The target is the effector-associated domain-containing protein from Methylobacterium frigidaeris.

Target sequence: MGPSEPGTPHGRPSPDPVVILADLFPGGPSVTGIWERAGGDPSRLDASGDGNAQWRAALGKFRRGGGGANITAESLFAVVRDEYPKYSDLPALERALASLSPR

Starting antibody Fv, with its heavy chain (HC) and light chain (LC) each numbered sequentially: VH: QVQLVQSGGGLVQPGGSLRVSCAASGFKIRWYTMDWVRQAPGKGFEWVGRSKPEYRGGTTEYAASVRGRFTISRHTSEDLLYLELNTVKTEDTAVYFCARAITDKKGPSVPRFIPAIWGQGTMVTVSS VL: DIQMTQSPSSVSASVGDRVIITCRASQGIYTNVAWYQQKPGRAPRLLIYDADYLQSGVPSRFSGRGSGTEFTLTINSLQPEDFATYYCQQYDSLPLTFGGGTKVEIK

The predicted pose of the binder on its target:
Amino acid sequence: MGPSEPGTPHGRPSPDPVVILADLFPGGPSVTGIWERAGGDPSRLDASGDGNAQWRAALGKFRRGGGGANITAESLFAVVRDEYPKYSDLPALERALASLSPR
Amino acid sequence: QVQLVQSGGGLVQPGGSLRVSCAASGFKIRWYTMDWVRQAPGKGFEWVGRSKPEYRGGTTEYAASVRGRFTISRHTSEDLLYLELNTVKTEDTAVYFCARAITDKKGPSVPRFIPAIWGQGTMVTVSS
Amino acid sequence: DIQMTQSPSSVSASVGDRVIITCRASQGIYTNVAWYQQKPGRAPRLLIYDADYLQSGVPSRFSGRGSGTEFTLTINSLQPEDFATYYCQQYDSLPLTFGGGTKVEIK
Repeated sequence: MGPSEPGTPHGRPSPDPVVILADLFPGGPSVTGIWERAGGDPSRLDASGDGNAQWRAALGKFRRGGGGANITAESLFAVVRDEYPKYSDLPALERALASLSPR
Repeated sequence: QVQLVQSGGGLVQPGGSLRVSCAASGFKIRWYTMDWVRQAPGKGFEWVGRSKPEYRGGTTEYAASVRGRFTISRHTSEDLLYLELNTVKTEDTAVYFCARAITDKKGPSVPRFIPAIWGQGTMVTVSS
Repeated sequence: DIQMTQSPSSVSASVGDRVIITCRASQGIYTNVAWYQQKPGRAPRLLIYDADYLQSGVPSRFSGRGSGTEFTLTINSLQPEDFATYYCQQYDSLPLTFGGGTKVEIK
């Protein structure tokens, strides 16, 4: 993502959740099991590209309500927190994932 | 609920072999780093070994005191972790714990792992 | 191997007392230390890792601090359920190594 967009509200921009998720789970959402553990359907994921590309594609589907019937921003965050309970950017990840959820 | 239930163990003669098992409930071991740690009667703890999941390289590490004699393995589809003790010595007498590790990653550094969720322990007694 | 030297080996205290347990590493381990509580016949319970990070479900009367080679576990306002043996453990490098333990007894 480039520099801050014009019109950003008077708060800090949320970090790109793809950057965080690919750092913590460099194999992508399918191989690391994170999507399935969060209630998503790994058969709906694009397995092409590296972990970064796979996370980008998965979160794109997530934003549009795809990825499986039971995956939510809350469930995905909970799985990440279970794996990395003290990771310093967890609050930022939580906010970023919530902003993607259509629900 | 996440838990580890252990089985196996018991009495074995020096030079013999036995297997301790660790069954995961409420999670899939394929996604987690697992440790074995032992505690001799009335003593503190000694780390025995670590098995990393396949997506983290699938490696297994052992304490020097057991390397070449003990083997950690997984039956991943059944969510079982094993410790096989071979060529046992009296100093191997201990309660053996399996544990699921949590991950401590500080920015770009390599992740470190901490035994966090422990099984109830299995007593192994090596005696003539 | 990194040696963890823990003191005291035991302490007697009353309910409500502040108890401080110290652990020293034989070399610098940054903040890569964990603290465990173990009651007789049971598995250890992880209380703290990364020197000061409290595990979920652990009462806030437990706290940790330190970096480098010197670390402390503090129990503020000791409760009857806190009598147990406490262990520090470094996880900076393998093999994982533990302190010798501190038995906390209620007077």

Every structure and binding outcome described here is computed rather than measured.

The first candidate carries leucine in place of HC Ile114, in CDR-H3, and aspartate in place of LC Tyr30, in CDR-L1. Neither original residue is in lasting contact with the target. Predicted binding is weaker than for the starting design, which remains the incumbent, the best design so far. The candidate cannot be placed reliably on the target, and direct contacts do not explain the loss.

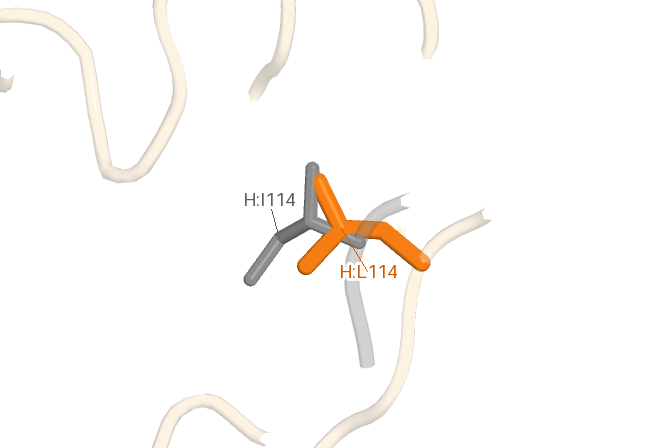
Leucine in place of HC Ile114, with the old side chain gray and the new one orange; target residues, blue in close-ups, are too distant to appear here. In every panel, a dashed line is a polar contact in that particular model; some don't hold up in repeat predictions, and the text doesn't count them.

The second candidate has two CDR-H3 mutations: lysine in place of HC Arg100, which only grazes target Asp82, and valine in place of HC Thr103. The threonine forms a main-chain hydrogen bond with the backbone of target Glu83 and rests against Tyr84. The pair scores far below the incumbent and yields no dependable binding geometry. Both exchanges look conservative, but lysine lacks arginine's broad hydrogen-bonding group and valine trades a hydroxyl for a methyl. Either difference could matter.

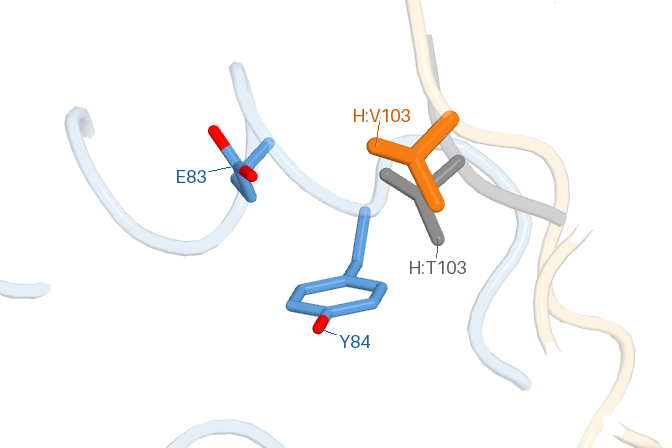
Valine in place of HC Thr103, beside target Glu83 and Tyr84.

Next come isoleucine in place of HC Tyr32, in CDR-H1, and lysine in place of LC Tyr53, in CDR-L2. The HC tyrosine lies against target Arg37 and hydrogen-bonds to both Arg37 and Asp82, while the LC tyrosine touches target Lys86. Predicted binding is far weaker, and the arrangement of the complex is uncertain. Isoleucine cannot supply side-chain hydrogen bonds, and the new lysine may be repelled by target Lys86.

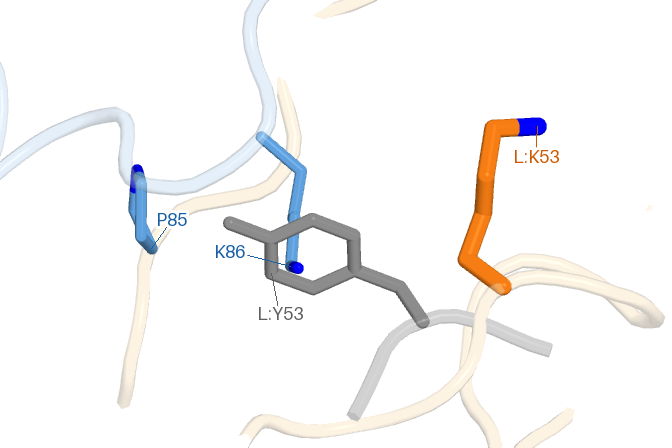
Lysine in place of LC Tyr53, near target Pro85 and Lys86.

The fourth candidate puts lysine in place of HC Arg56, in CDR-H2, and alanine in place of HC Gly107, in CDR-H3. The arginine makes a salt bridge with target Glu83 and a hydrogen bond to Tyr84; the glycine just brushes target Asp23. This candidate scores below the incumbent, with no trustworthy placement. Lysine keeps the charge but may not reach both of arginine's partners, and alanine may restrict a loop shape open to glycine.

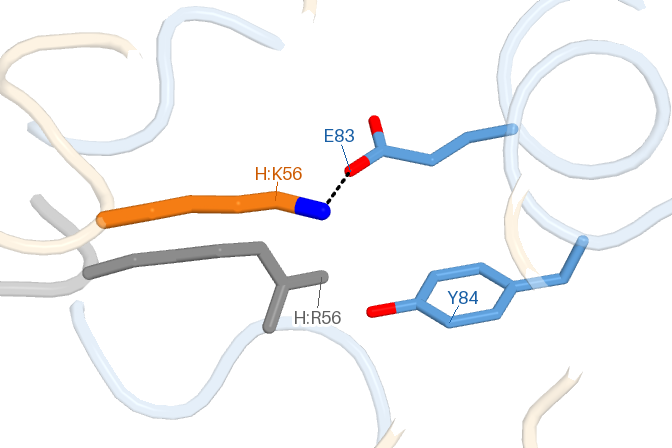
Lysine in place of HC Arg56, with target Glu83 and Tyr84.

The fifth candidate combines alanine in place of HC Thr103 with phenylalanine in place of LC Tyr49, a framework residue. The threonine engages the backbone of target Glu83 and touches Tyr84, and the LC tyrosine leans on target Lys86. Predicted binding is far stronger, so both mutations pass into a new incumbent.

HC Ala103 keeps the backbone hydrogen bond and fits against both Glu83 and Tyr84. LC Phe49 reaches target Pro85 as well as Lys86, and HC Lys105 gains close contact with target Asp23. Each mutation removes a hydroxyl and some bulk, which plausibly lets the surfaces settle closer together, although their separate shares are unknown.

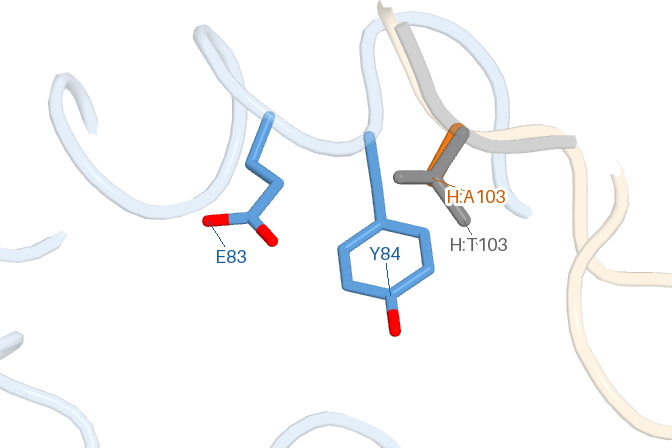
Alanine in place of HC Thr103, next to target Glu83 and Tyr84.

On this background, the sixth candidate has aspartate in place of HC Tyr55, in CDR-H2, and leucine in place of LC Tyr53. The HC tyrosine covers target Val31 and Thr32 and hydrogen-bonds to Glu83. The LC tyrosine touches target Lys86 and, in this incumbent, hydrogen-bonds to the backbone of Pro85. The result scores below the incumbent.

Both replacements retain the packing but lose the hydrogen bonds. LC Asp50 also loses its contact and salt bridge with target Lys86, although LC Leu54 gains a backbone hydrogen bond to that lysine. The missing polar interactions probably outweigh this gain, and an aspartate near target Glu83 may add repulsion.

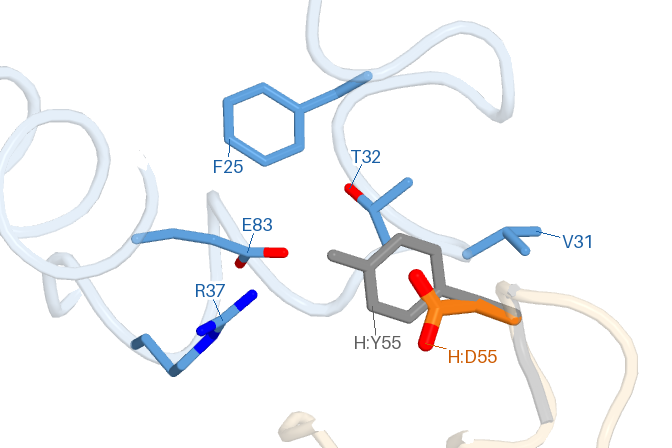
Aspartate in place of HC Tyr55, among target residues including Val31, Thr32 and Glu83.

The seventh candidate takes serine in place of HC Tyr32 and leucine in place of HC Tyr55. The first tyrosine lies along target Arg37 and hydrogen-bonds to it; the second meets target Val31, Thr32 and Glu83. Predicted binding is much weaker, and no well-defined complex emerges. Serine is probably too short to stand in for a ring against Arg37, while leucine has no hydroxyl to offer Glu83.

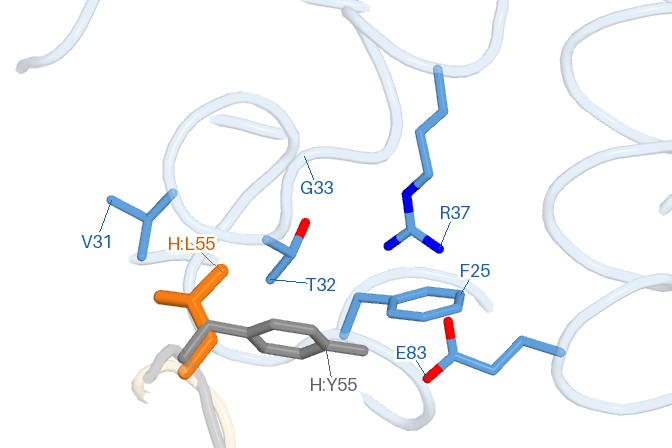
Leucine in place of HC Tyr55, overlaid on the incumbent's pose near target Val31, Thr32 and Glu83.

The eighth candidate alters CDR-L2 twice, with tyrosine in place of LC Asp50 and phenylalanine in place of LC Tyr53. Both original residues touch target Lys86, the aspartate forming a salt bridge with it and the tyrosine bonding to the backbone of target Pro85. It scores about level with the incumbent, and neither mutation is kept. LC Tyr50 now rests on Lys86, and LC Phe53 on Pro85 and Lys86. Ring contacts may compensate for the lost polar bonds, or one mutation may help as much as the other hurts.

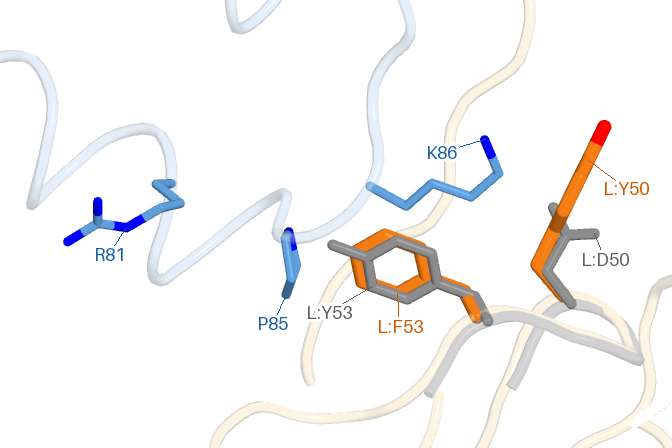
Tyrosine in place of LC Asp50 and phenylalanine in place of LC Tyr53, with target Arg81, Pro85 and Lys86.

In the ninth candidate, phenylalanine in place of LC Tyr53 accompanies tyrosine in place of HC Ile102, in CDR-H3. The isoleucine touches target Pro85, while the LC tyrosine bonds to that proline's backbone and contacts Lys86. Predicted binding is stronger, and this becomes the incumbent, with both mutations carried forward.

Both new rings lie against Pro85, and LC Phe53 still meets Lys86. Elsewhere, HC Pro111 gains contact with target Tyr84, while HC Lys105 loses contact with target Leu24. Aromatic faces often pair well with proline, which may explain the gain, but neither mutation is tested alone.

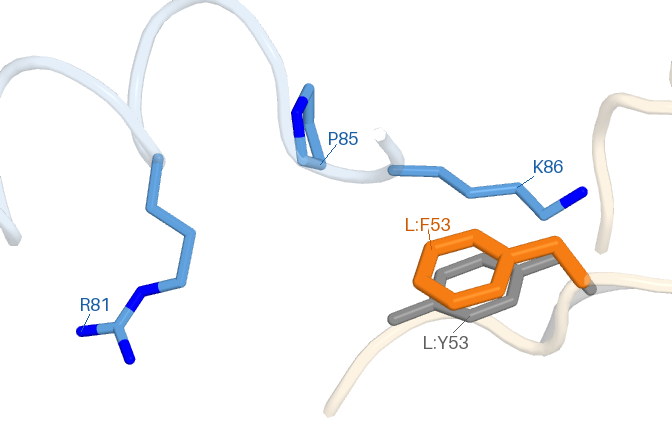
Phenylalanine in place of LC Tyr53, beside target Arg81, Pro85 and Lys86.

The tenth candidate introduces tyrosine in place of HC Arg100, which now forms a salt bridge with target Asp82, and isoleucine in place of LC Phe53, which covers target Pro85 and Lys86. It falls far below the incumbent, and its position on the target is unresolved. Tyrosine cannot preserve the charge pair, and branched isoleucine may fit poorly where a flat ring sits.

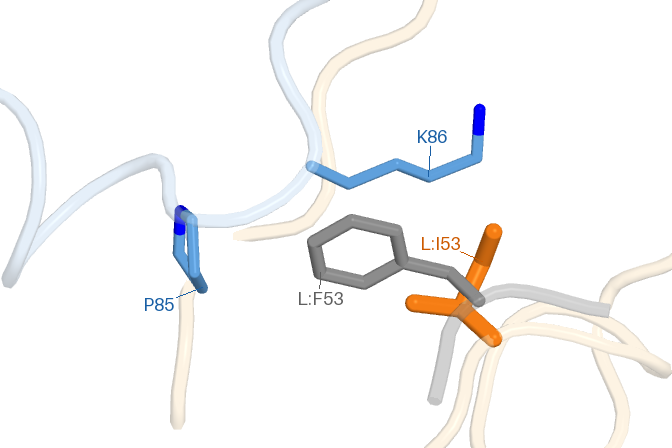
Isoleucine in place of LC Phe53, near target Pro85 and Lys86.

The eleventh candidate has asparagine in place of HC Tyr102 and tyrosine in place of LC Phe53. Both outgoing rings contact target Pro85, and the LC ring also meets Lys86. Predicted binding is far weaker, with no reliable geometry. This sequence differs from the fifth candidate only in having asparagine rather than isoleucine at HC position 102. That points to the asparagine, which probably offers the proline too little nonpolar surface.

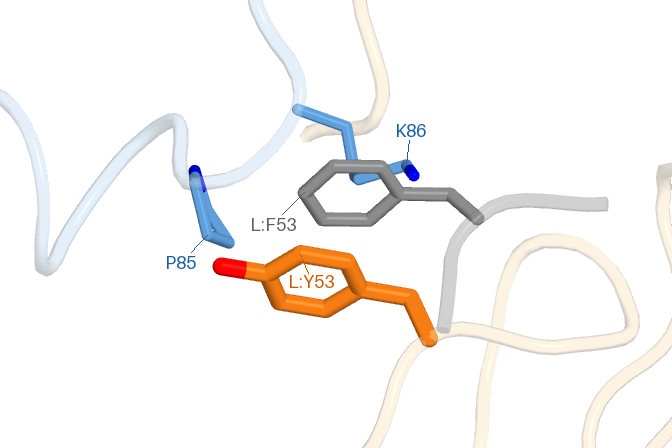
Tyrosine in place of LC Phe53, with target Pro85 and Lys86.

Phenylalanine in place of HC Trp31, in CDR-H1, and proline in place of HC Lys105, in CDR-H3, make up the twelfth candidate. The tryptophan spans target Thr32, Gly33 and Arg37. The lysine lies against target Asp23 and Tyr84 and forms a salt bridge with the aspartate. The candidate scores far below the incumbent, leaving its contacts uncertain. A smaller ring may cover less of this largely helical patch, while proline removes the charge and could distort the loop.

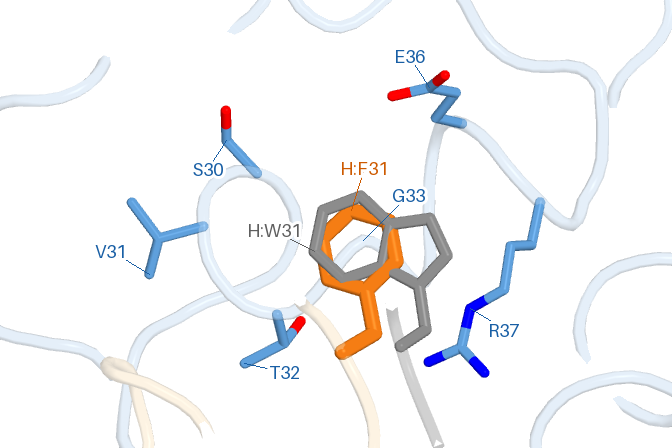
Phenylalanine in place of HC Trp31, facing target residues including Thr32, Gly33 and Arg37.

The thirteenth candidate sets tyrosine in place of HC Lys105, the partner of target Asp23 and Tyr84, and histidine in place of LC Phe53, the ring on target Pro85 and Lys86. Predicted binding is much weaker, and the Fv finds no convincing placement. Tyrosine cannot make the salt bridge, and histidine is smaller and more polar than phenylalanine, so both sites may suffer.

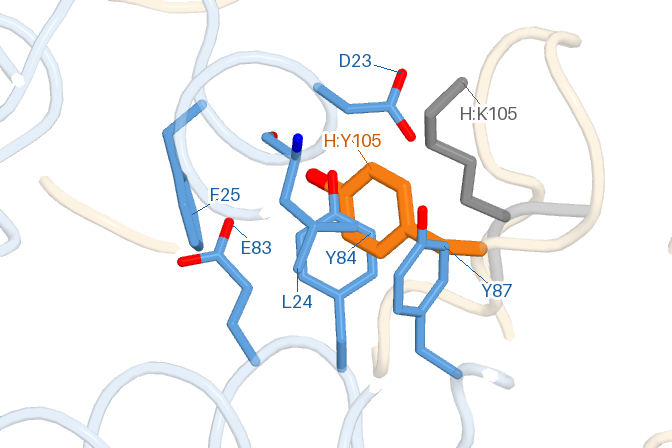
Tyrosine in place of HC Lys105, superposed on the incumbent's pose near target Asp23, Leu24, Tyr84 and Tyr87.

The fourteenth candidate carries histidine in place of HC Arg100 and methionine in place of HC Lys105. The original residues form salt bridges with target Asp82 and Asp23, respectively. It scores far below the incumbent, without a dependable model of the complex. Methionine roughly matches lysine's length but is uncharged, and histidine is mostly neutral at physiological pH. Loss of positive charge opposite the two aspartates is a likely cause.

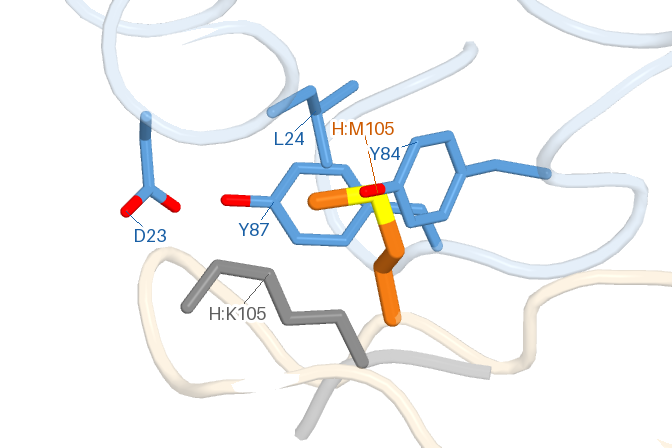
Methionine in place of HC Lys105, overlaid on the incumbent's pose with target Asp23, Leu24, Tyr84 and Tyr87.

The fifteenth candidate has glutamate in place of both HC Trp31 and LC Phe53. The tryptophan contacts target Thr32, Gly33 and Arg37, and the phenylalanine contacts target Pro85 and Lys86. Predicted binding is far weaker, and no clear binding mode appears. Although each site includes a basic target residue, an opposite charge seems a poor substitute for a broad ring at one or both.

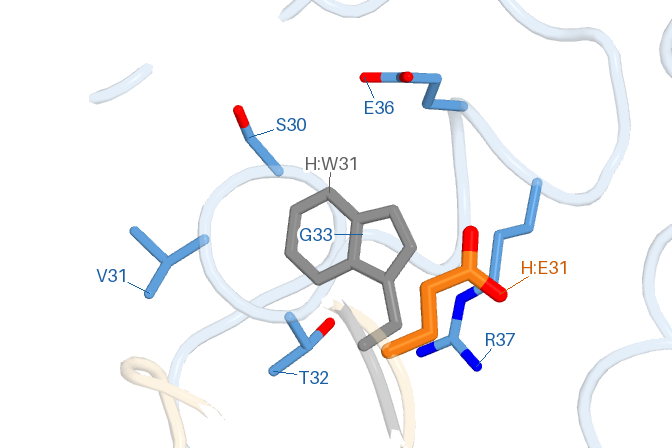
Glutamate in place of HC Trp31, laid onto the incumbent's pose near target Thr32, Gly33, Glu36 and Arg37.

The sixteenth candidate pairs phenylalanine in place of HC Tyr32 with proline in place of HC Tyr102. The first tyrosine rests on target Arg37 and hydrogen-bonds to it and to Asp82; the second touches target Pro85. This combination scores far below the incumbent and cannot be positioned with confidence. Phenylalanine lacks the hydrogen-bonding hydroxyl, while proline removes an aromatic face and may reshape CDR-H3. Either could account for the drop.

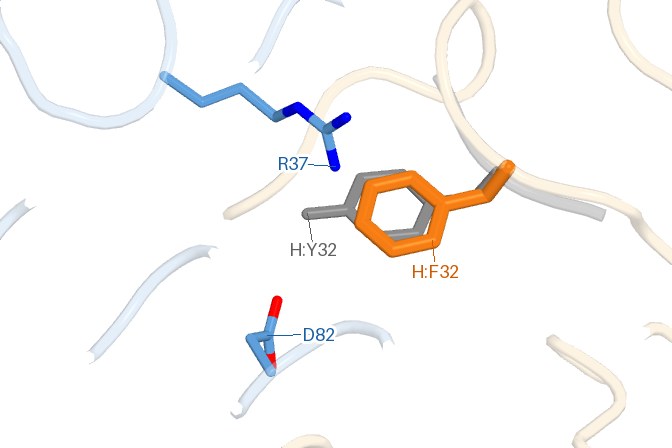
Phenylalanine in place of HC Tyr32, superposed on the incumbent's pose beside target Arg37 and Asp82.

The seventeenth candidate brings proline in place of HC Arg56 and tyrosine in place of LC Phe53. The arginine pairs with target Glu83 and hydrogen-bonds to Tyr84, and the phenylalanine covers target Pro85 and Lys86. Predicted binding is far weaker than the incumbent's.

HC Pro56 makes no persistent contact. Neighbouring HC Tyr55 loses its bond to Glu83 and instead touches target Gly27 and bonds to its backbone, while HC Lys105 regains contact with target Leu24. LC Tyr53 bonds to the Pro85 backbone and touches Lys86, as in the fifth candidate, so the disruption around Glu83 is the likelier cause.

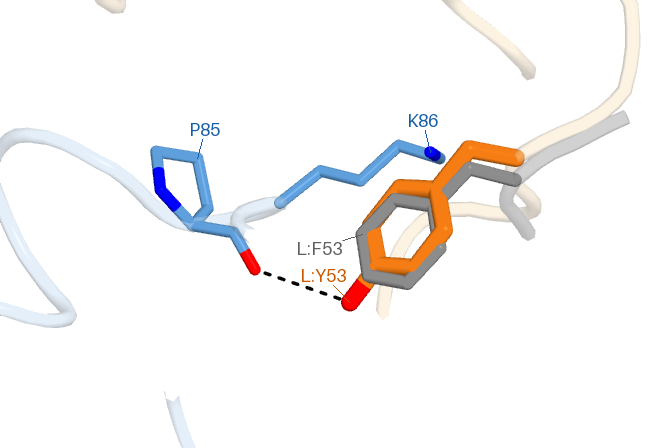
Tyrosine in place of LC Phe53, next to target Pro85 and Lys86.

The best design overall is the ninth candidate, with a confidently modelled interface and predicted binding far stronger than at the start. It carries tyrosine in place of HC Ile102, alanine in place of HC Thr103, and phenylalanine in place of both LC Tyr49 and LC Tyr53.

Final sequence: VH: QVQLVQSGGGLVQPGGSLRVSCAASGFKIRWYTMDWVRQAPGKGFEWVGRSKPEYRGGTTEYAASVRGRFTISRHTSEDLLYLELNTVKTEDTAVYFCARAYADKKGPSVPRFIPAIWGQGTMVTVSS VL: DIQMTQSPSSVSASVGDRVIITCRASQGIYTNVAWYQQKPGRAPRLLIFDADFLQSGVPSRFSGRGSGTEFTLTINSLQPEDFATYYCQQYDSLPLTFGGGTKVEIK

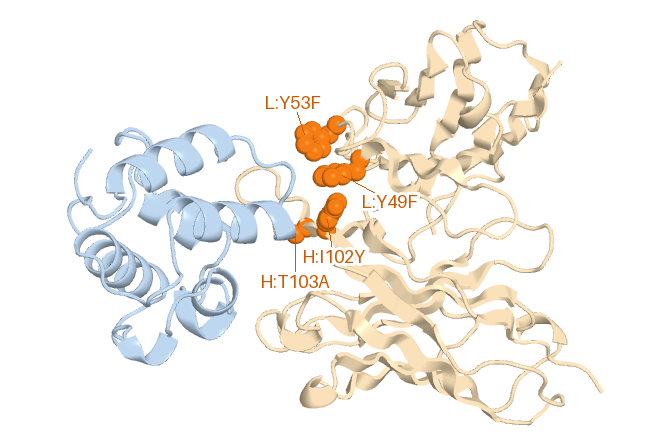
The whole final complex, with the target pale blue, the binder pale orange and the side chains that differ from the start as orange spheres.

The predictions favor a binder that surrounds the target's stretch from Asp82 to Lys86, where a helix gives way to a loop. Around target Pro85 they favor aromatic rings: HC Tyr102, LC Phe49 and LC Phe53. Beside these, the small HC Ala103 holds a backbone hydrogen bond to target Glu83, and HC Pro111 rests on target Tyr84. The four mutations arrive in pairs, so the evidence supports them as combinations.

Around this centre, the favored design matches charges: HC Arg56 with target Glu83, HC Arg100 with target Asp82, and HC Lys105 with target Asp23. The bridge from LC Asp50 to target Lys86 appears more negotiable, since a candidate with tyrosine there holds level. Along target Val31 to Arg37, the predictions favor the large rings of HC Trp31, HC Tyr32 and HC Tyr55, with the tyrosines also hydrogen-bonding to target Arg37, Asp82 and Glu83.

With the same caution about paired mutations, the predictions argue against removing the HC positive charges, trading interface rings for small, aliphatic or charged side chains, and putting proline at contact positions. Even lysine for arginine cannot be assumed harmless against this target.